# Fitting a nanobody to a Micromonospora carrier domain

How does a protein grip a surface where oily side chains lie right beside acidic ones? Hydrophobic groups gain from being covered, while carboxylates give up their water reluctantly unless a partner replaces it. Our target, a carrier domain-containing protein from Micromonospora, poses this problem across a site built from helices and loops.

The target sequence, which may be one domain of the protein: MTGLPEPTGLHEPVAAILRDEVLAAVLPGLDVQPTANLFESGADSLALIRLVNRANRVFEVEVDAAAFFQQPTSDVLTRLVVDQLQGGTGPGAAQ

The starting nanobody: QVQLVESGGGMVQPGGSLRLSCAASGFTVGEKIMSWVRRAPGKGPEWVSTISVGKHKTYYADSVKGRFTISRDNAKNTLYLQMNSLKPEDTALYYCARLGPRGPGEPNDIYWGQGTQVTVSS

Predicted starting complex, target first:
């Protein structure tokens, strides 16, 4: 056990920032559950690309847009950002 | 070299207050997402609070909302956690954390300090 604070606490703050600083900026007024499919909630492909690009800028990460598009929910975007922040080069999401 | 040094912990009675400090070097605190995380004895890490870049938006775990306030002083390159109305369940080792990469070509790592102990005696 590393003993250091670890990812259990990381998902929640990333989700909060994504909601307030990424989703609110790209899709103002959209208030959906973290599991709601953003296409079904009214976002189009351009909006989803903008969400990924803004998330990458805010967190200084490189989320794979294709991975997000397979199930475009804020929960998935959160997980992809968290995976990038943990260990920097985490390979698991791209498999 | 990124370094985070937490201080300001101690023993306090329930209902008391403490202010934790996290002195940063090797990067500018105002340019990174900064968090406080705590680890109670025998438990895993628990997120406490986060302050984002830019507009200084702040975020809190439900267990501390209304009692704790995160802030930063960019001139001193220091992150703070004001803890009021402390409870025995707040007893933990408190760490500050930086989210995001060190710089160009560096791996994306979360950087942690050594922690500062807060003990709220019953």
């Amino acid at each position: 056990m590393t003993g250091l604070p670890e990812p259990t606490g990381l998902h929640e703050p990333v989700a909060a920032i994504l909601r307030d600083e990424v989703l609110a900026a790209v899709l103002p007024g959209l208030d959906v559950q973290p599991t709601a499919n953003l296409f079904e909630s009214g976002a189009d492909s351009l909006a989803l690309i903008r969400l990924v690009n803004r998330a990458n800028r805010v967190f200084e990460v490189e989320v794979d847009a294709a991975a997000f598009f397979q199930q475009p929910t804020s929960d998935v975007l959160t997980r992809l950002v968290v995976d990038q922040l943990q260990g920097g080069t985490g390979p698991g999401a791209a498999q | 070299q990124v370094q985070l040094v937490e201080s300001g912990g101690g023993m306090v009675q329930p209902g008391g207050s403490l202010r934790l400090s996290c002195a940063a070097s090797g990067f500018t605190v105002g340019e990174k997402i900064m968090s406080w995380v705590r680890r109670a004895p025998g438990k895993g890490p628990e997120w406490v609070s986060t302050i984002s870049v830019g507009k200084h938006k702040t975020y809190y775990a439900d267990s501390v909302k209304g009692r704790f306030t995160i802030s930063r002083d960019n001139a001193k390159n220091t992150l703070y956690l004001q803890m009021n109305s402390l409870k025995p369940e707040d007893t933990a080792l408190y760490y500050c954390a930086r989210l995001g990469p060190r710089g160009p070509g560096e791996p994306n790592d979360i950087y942690w300090g050594q922690g500062t102990q807060v003990t709220v005696s019953s």

Residues are numbered sequentially along each chain, without an antibody numbering scheme. All structures and binding outcomes here are computed, and none is measured.

In the starting model, the binder's CDR1 loop sets Ile33 against target Ile17 and Phe59, and pairs Lys32 with target Glu60. CDR2 lies along the target helix bearing Ala16, Ile17, Asp20 and Glu21. CDR3 reaches target Leu10, Glu60 and Gly88, while the framework meets the target between Leu4 and Pro13.

Each candidate carries one or more substitutions in the binder and is compared with the template, meaning the best design so far.

## CDR3 beside the target's hydrophobic residues

Would G100T tighten or loosen the grip on the target?

Prediction: Neither, likely. Binder Gly100 only grazes target Phe59 and Leu85. Threonine supplies a side chain that rests against Phe59, but the added contact brings no clear advantage, and the template keeps glycine.

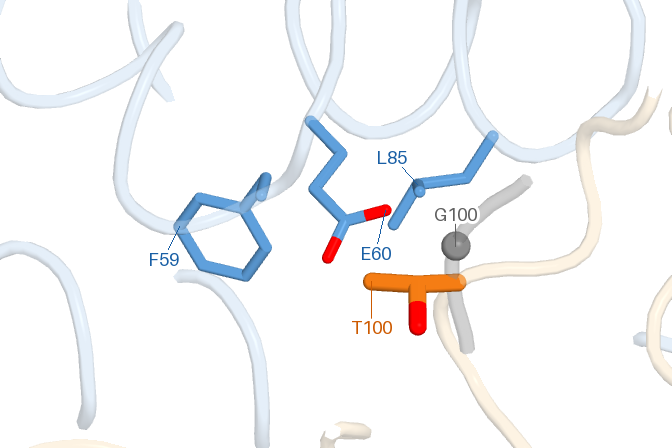
G100T beside target Phe59, Glu60 and Leu85, with the old residue in gray, the new one in orange and the target's residues in blue. The close-ups each come from a single predicted structure, whose polar contacts are dashed; some don't hold up in repeat predictions, and the text doesn't count them.

Does I110D favour binding or disfavour it?

Prediction: Disfavours it, strongly. Ile110 in CDR3 leans on target Leu10, and with aspartate there the binder has no reliable modelled placement. A plausible reason is that a carboxylate is costly to strip of water beside a leucine, which offers it nothing in return. Isoleucine stays.

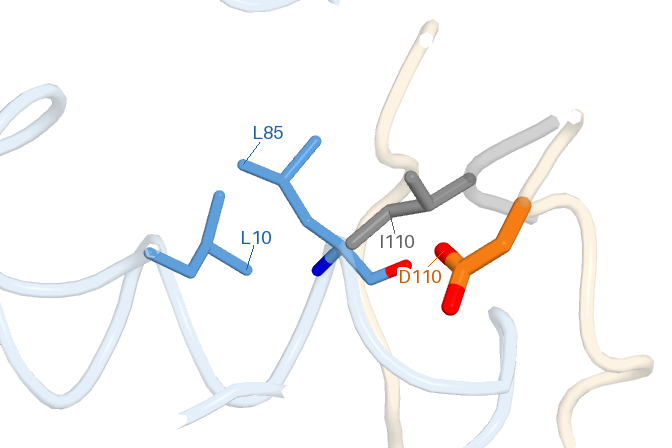
I110D, laid onto the template's pose, with target Leu10 and Leu85.

## CDR2 and CDR3 across the site

What is your verdict on T50Y: tighter, looser, or the same binding?

Prediction: Much looser. Thr50 in CDR2 lightly touches target Pro13 and Ile17, and the tyrosine candidate yields no trustworthy complex. The ring probably needs more room than this spot against the helix provides, so the template is unchanged.

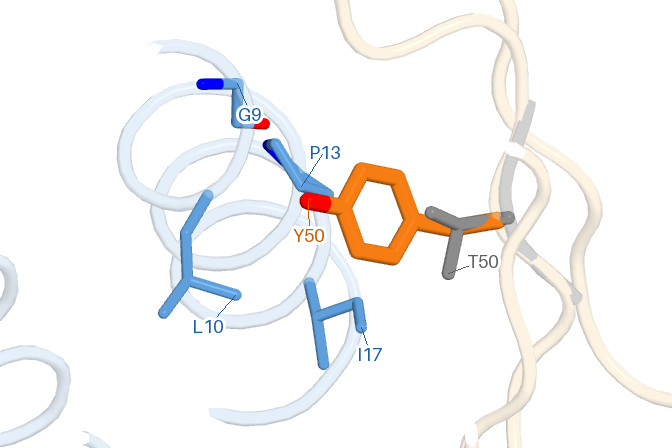
T50Y, laid onto the template's pose, with target Gly9, Leu10, Pro13 and Ile17.

How is binding affected by Y59G together with N108V?

Prediction: Very negatively. Tyr59 in CDR2 covers target Ala16, Ile17 and Asp20 and hydrogen-bonds to Glu21. Asn108 in CDR3 sits against target Gly88, their backbones joined by a hydrogen bond. With both replaced, no convincing arrangement emerges and the pair is set aside. Losing the ring looks costly, but this candidate cannot separate the two effects.

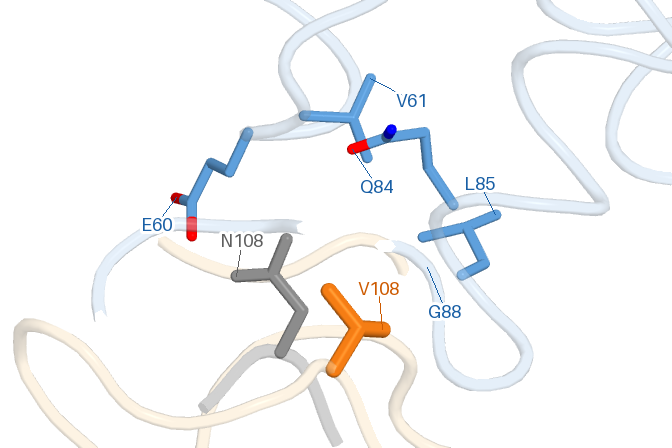
N108V with target Glu60, Val61, Gln84, Leu85 and Gly88.

Would V53A with D109G tighten or loosen the grip?

Prediction: Tighten it. Position 53 in CDR2 makes no lasting target contact as valine or alanine. Asp109 in CDR3 only brushes target Leu85 and Gly87, whereas glycine forms a backbone hydrogen bond with Leu85. The binder shifts, so that its Lys32 presses against target Glu60, its Asn108 hydrogen-bonds to target Gln84, and its Trp112 meets target Pro7.

Glycine's flexibility may let the loop settle closer, though neither substitution is tested alone. Both enter the template.

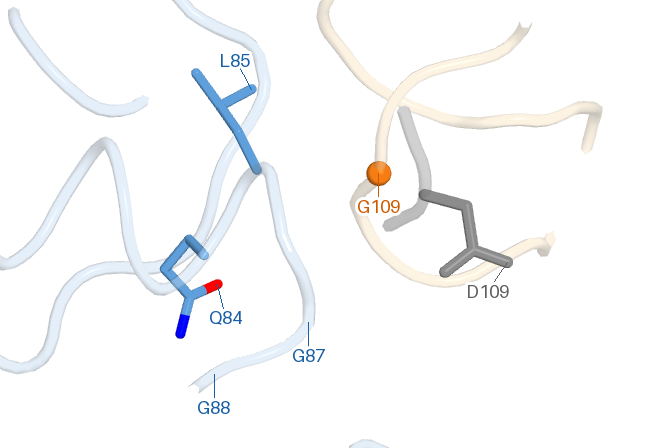
D109G with target Gln84, Leu85, Gly87 and Gly88.

## Around the helix facing CDR2

Does Y59L favour binding or disfavour it?

Prediction: Disfavours it. In the new template, binder Tyr59 lies on target Ala16 and Ile17, and its hydrogen bond goes to Asp20. Leucine keeps those nonpolar contacts and adds target Pro13, while binder Ile110 gains contact with target Leu85. Leucine has no hydroxyl, however, and the extra packing apparently cannot replace an aromatic ring with a polar tip. Tyrosine stays.

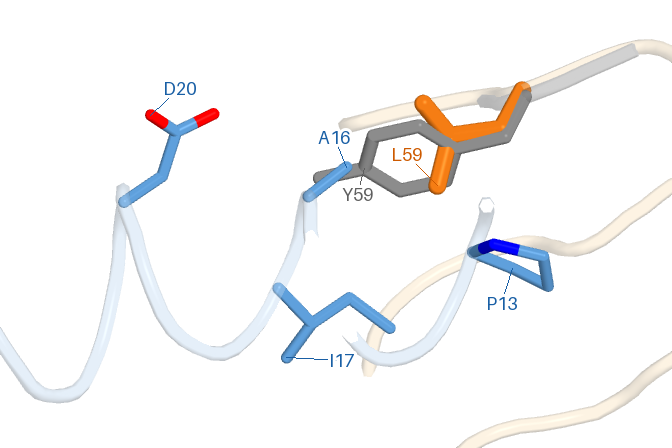
Y59L with target Pro13, Ala16, Ile17 and Asp20.

Your verdict on T50I: tighter, looser, or the same?

Prediction: Looser. Binder Thr50 now rests on target Pro13, and isoleucine reaches Ile17 as well. But the pose moves: binder Lys32 loses its packing against target Glu60, and binder Asn108 trades its hold on target Gln84 for contact with Gln86. A local gain seems to be paid for elsewhere, and the template keeps threonine.

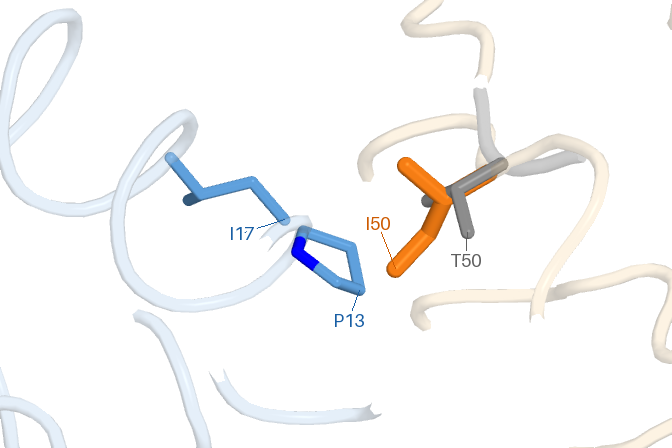
T50I with target Pro13 and Ile17.

How is binding affected by Y59N plus P107Y?

Prediction: Negatively, by a wide margin. The candidate finds no dependable position on the target and is dropped. Asparagine is probably too short to cover target Ala16 and Ile17 while reaching Asp20 as tyrosine does. Pro107 in CDR3 hardly meets target Gln95, but replacing a proline can alter a loop's shape, so either substitution may contribute.

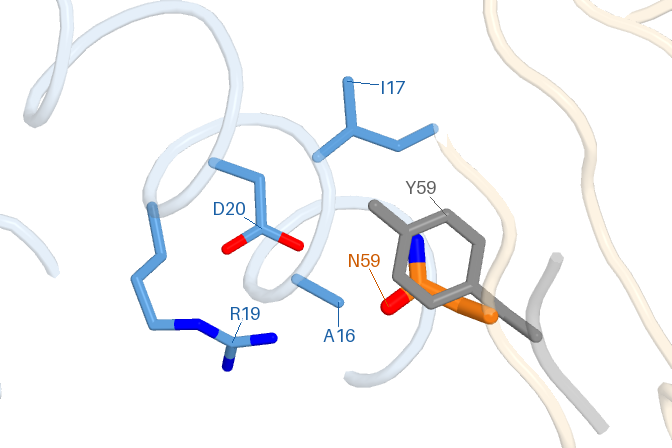
Y59N with target Ala16, Ile17, Arg19 and Asp20.

Would T50V tighten or loosen the grip?

Prediction: Loosen it. Valine sits on target Pro13 just as threonine does, although binder Asn108 loses its packing against target Gln84. Valine is nearly threonine's shape, with a methyl in place of the hydroxyl. This suggests that polarity matters here as well as size, even though no hydrogen bond from Thr50 to the target appears. Threonine is retained.

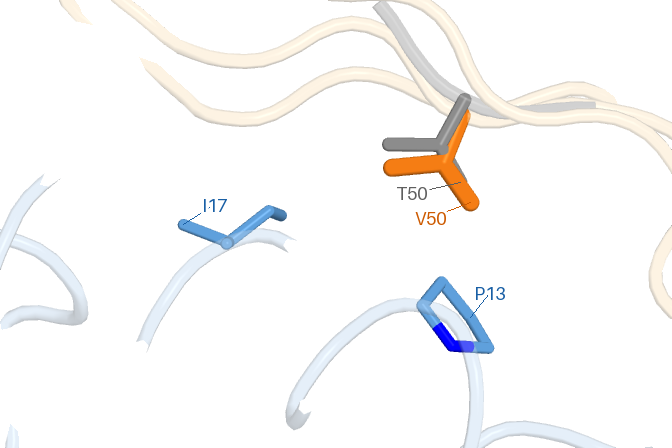
T50V with target Pro13 and Ile17.

Does T50S combined with Y59A favour binding or disfavour it?

Prediction: Disfavours it, heavily. Both CDR2 side chains shrink, one facing target Pro13 and the other Ala16, Ile17 and Asp20, and the modelled complex becomes uncertain. Serine preserves a hydroxyl, while alanine gives up both ring and hydroxyl. We cannot tell how serine would fare alone, and neither is carried forward.

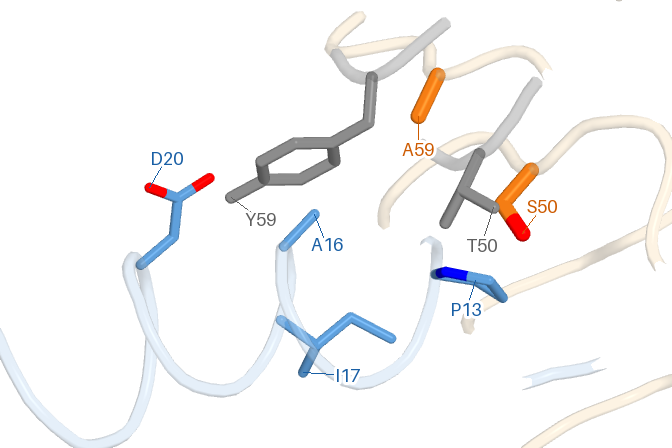
Y59A and T50S with target Pro13, Ala16, Ile17 and Asp20.

What is the verdict on T50R: tighter, looser, or the same?

Prediction: Far looser. Arginine leaves target Pro13, lies along Ile17 and forms a salt bridge with Asp20. The binder shifts, and its Lys32, Ile33 and Trp47 lose their packing against target Glu60, Phe59 and Glu12, respectively. Accommodating the long side chain seems to cost much more than the charge pair returns. The template stands.

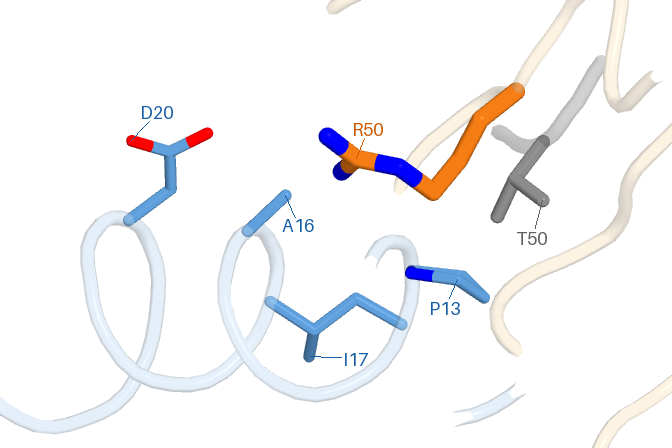
T50R with target Pro13, Ala16, Ile17 and Asp20.

## CDR3 at target Leu10 and Leu85

How is binding affected by I110F?

Prediction: It isn't, really. In this template, binder Ile110 only skims target Pro7, Leu10 and Leu85. Phenylalanine settles onto Pro7 and Leu10, and a shift in pose brings binder Tyr95 against target Leu4. Meanwhile, binder Lys32 loses packing with target Glu60, and binder Asn108 lets go of target Gln84. Gains and losses appear to cancel, so isoleucine remains.

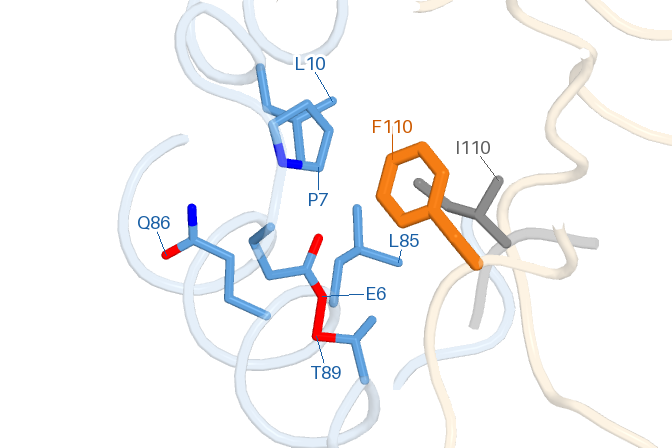
I110F with target Glu6, Pro7, Leu10, Leu85, Gln86 and Thr89.

Would I110E tighten or loosen the grip?

Prediction: Loosen it, greatly. Glutamate puts a charge where isoleucine borders target Pro7, Leu10 and Leu85, and no credible pose results. Taken with aspartate and phenylalanine, this suggests a position that accepts different hydrophobic shapes but rejects an acid. The template is unchanged.

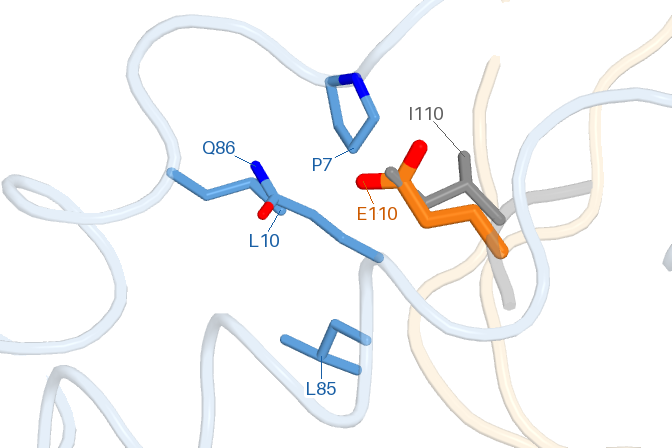
I110E with target Pro7, Leu10, Leu85 and Gln86.

Does L99H favour binding or disfavour it?

Prediction: Disfavours it. Leu99 in CDR3 nestles against target Leu10 and Leu85. Histidine makes only glancing contact with those leucines and Glu60, and binder Asn108 loses packing against target Gln84. A flat, polar ring is probably a poorer match for this aliphatic patch, and leucine is kept.

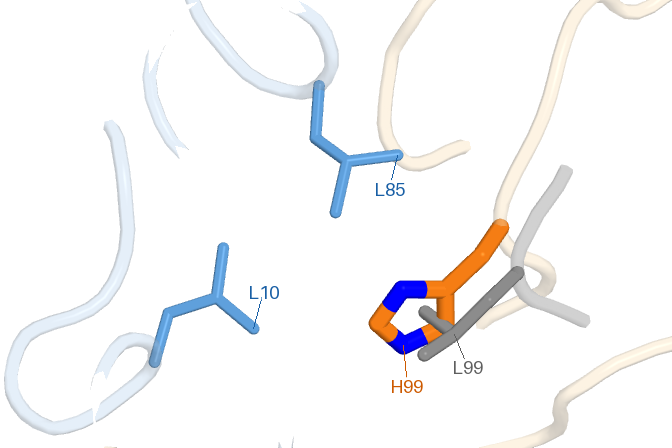
L99H with target Leu10 and Leu85.

## Along the CDR2 loop

Your verdict on H56G: tighter, looser, or the same?

Prediction: Tighter. Neither histidine nor glycine at binder position 56 holds a steady contact with the target, and the only change noted elsewhere is that binder Asn108 loses packing against target Gln84. The contacts do not explain this result. Glycine might ease a turn in CDR2, but that is conjecture. H56G joins V53A and D109G in the template.

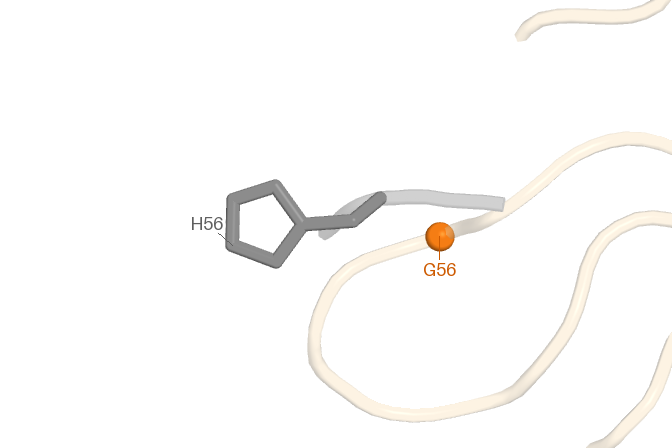
H56G, with no target residue near enough to be drawn.

How is binding affected by Y59Q?

Prediction: Very negatively. Binder Tyr59 still covers target Ala16 and Ile17 and bonds to Asp20, whereas the glutamine candidate cannot be placed with confidence. Glutamine can donate a hydrogen bond but lacks a broad nonpolar face, the reverse of leucine's limitation. The position seems to need both properties, and tyrosine stays.

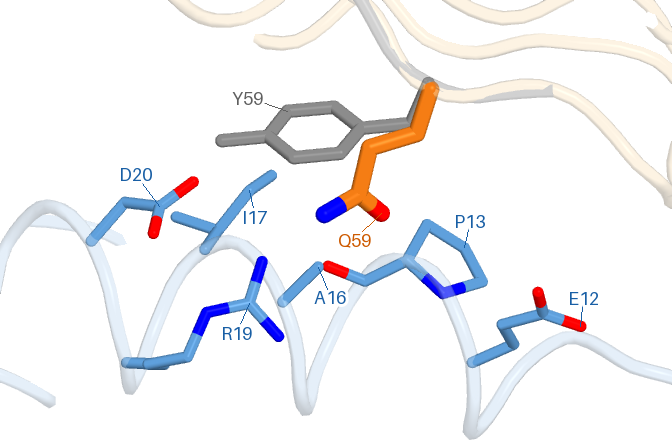
Y59Q, laid onto the template's pose, with target Glu12, Pro13, Ala16, Ile17, Arg19 and Asp20.

## The C-terminal side of CDR3

Would Y111K tighten or loosen the grip?

Prediction: Loosen it. Neither residue at binder position 111 keeps a stable target contact in this comparison, yet the pose moves. Binder Tyr59 gains a hydrogen bond to target Glu21, and binder Asn108 meets target Gln86. In the framework, Val37 leaves target Pro7, while Pro45 and Trp47 lose their backbone hydrogen bonds to target Thr8. Tyr111 may help indirectly to keep the binder seated, and it is retained.

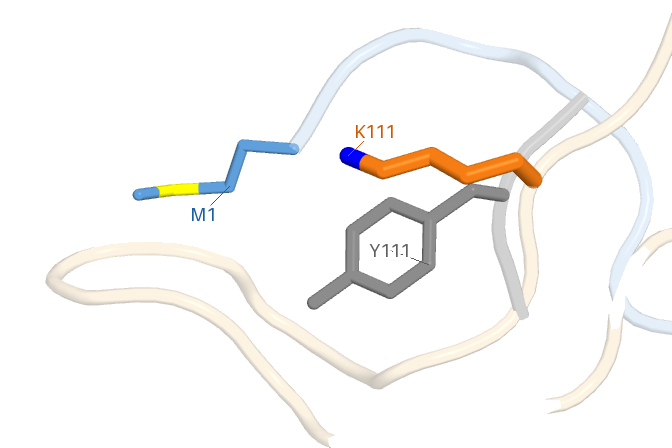
Y111K with target Met1.

Does N108S favour binding or disfavour it?

Prediction: Favours it. Binder Asn108 touches target Val61 and hydrogen-bonds to Gln84. Serine instead bonds to the backbone of target Glu60, while its own backbone pairs with that of target Gly88. Binder Lys32 loses packing against Glu60 but has a salt bridge to it. The shorter side chain may fit better between the two target loops, and this candidate becomes the template.

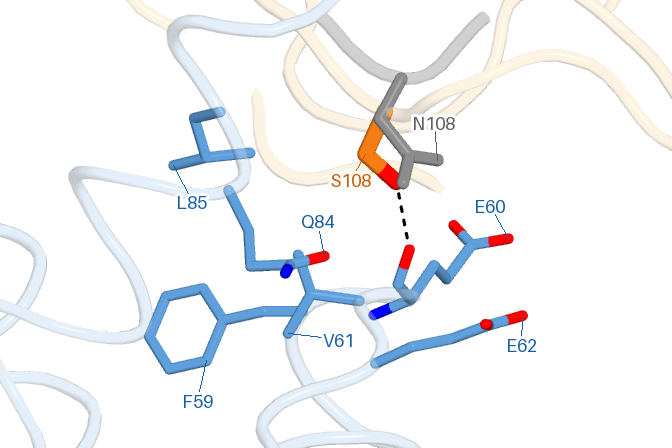
N108S with target Phe59, Glu60, Val61, Glu62, Gln84 and Leu85.

## The whole interface

The best design of the series carries V53A, H56G, N108S and D109G. It is predicted to bind far better than the starting nanobody, and its interface is modelled with confidence.

Its sequence: QVQLVESGGGMVQPGGSLRLSCAASGFTVGEKIMSWVRRAPGKGPEWVSTISAGKGKTYYADSVKGRFTISRDNAKNTLYLQMNSLKPEDTALYYCARLGPRGPGEPSGIYWGQGTQVTVSS

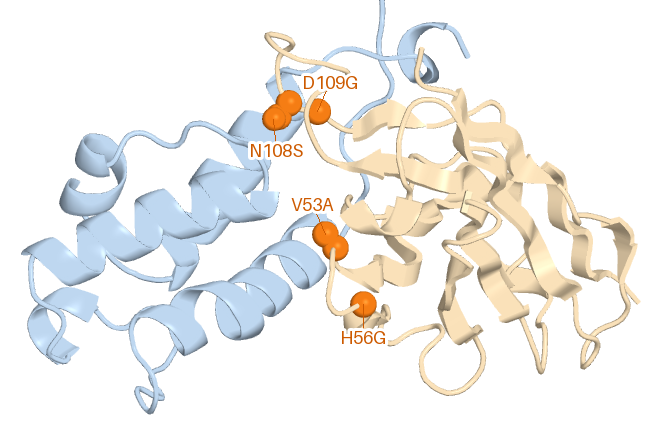
The whole final complex, with the target in pale blue, the binder in pale orange and the side chains that differ from the start as orange spheres.

So what does this target want from a binder? The predictions favour nonpolar cover for its hydrophobic residues and polar partners for its acids. Along the helix, that means binder Tyr59 spanning target Ala16, Ile17 and Asp20, with the small, polar Thr50 against target Pro13. In CDR3, they favour leucine at 99 and a hydrophobic residue at 110, near target Leu85, Leu10 and Pro7, along with serine at 108 to reach the target's backbone. They also favour glycine at 56, glycine at 109 as tested with alanine at 53, and Tyr111, which rests on target Gly88 in the final model.

Other positions carry the modelled interface without having been varied. Binder Lys32 and Lys57 form salt bridges with target Glu60 and Asp20, binder Ser52 bonds to target Glu21, and binder Ile33 covers target Ile17 and Phe59. Framework Val37, Pro45, Trp47 and Trp112 hold the target's N-terminal stretch. Binder Asp62 remains close to target Glu12, a pairing of like charges whose cost is untested.

The predictions argue against an acid at binder position 110, histidine at 99, lysine at 111, bulky or purely hydrophobic side chains at 50, and giving up tyrosine at 59. They also favour judging any new contact by what happens across the rest of the interface, since extra packing or a new salt bridge can accompany weaker predicted binding.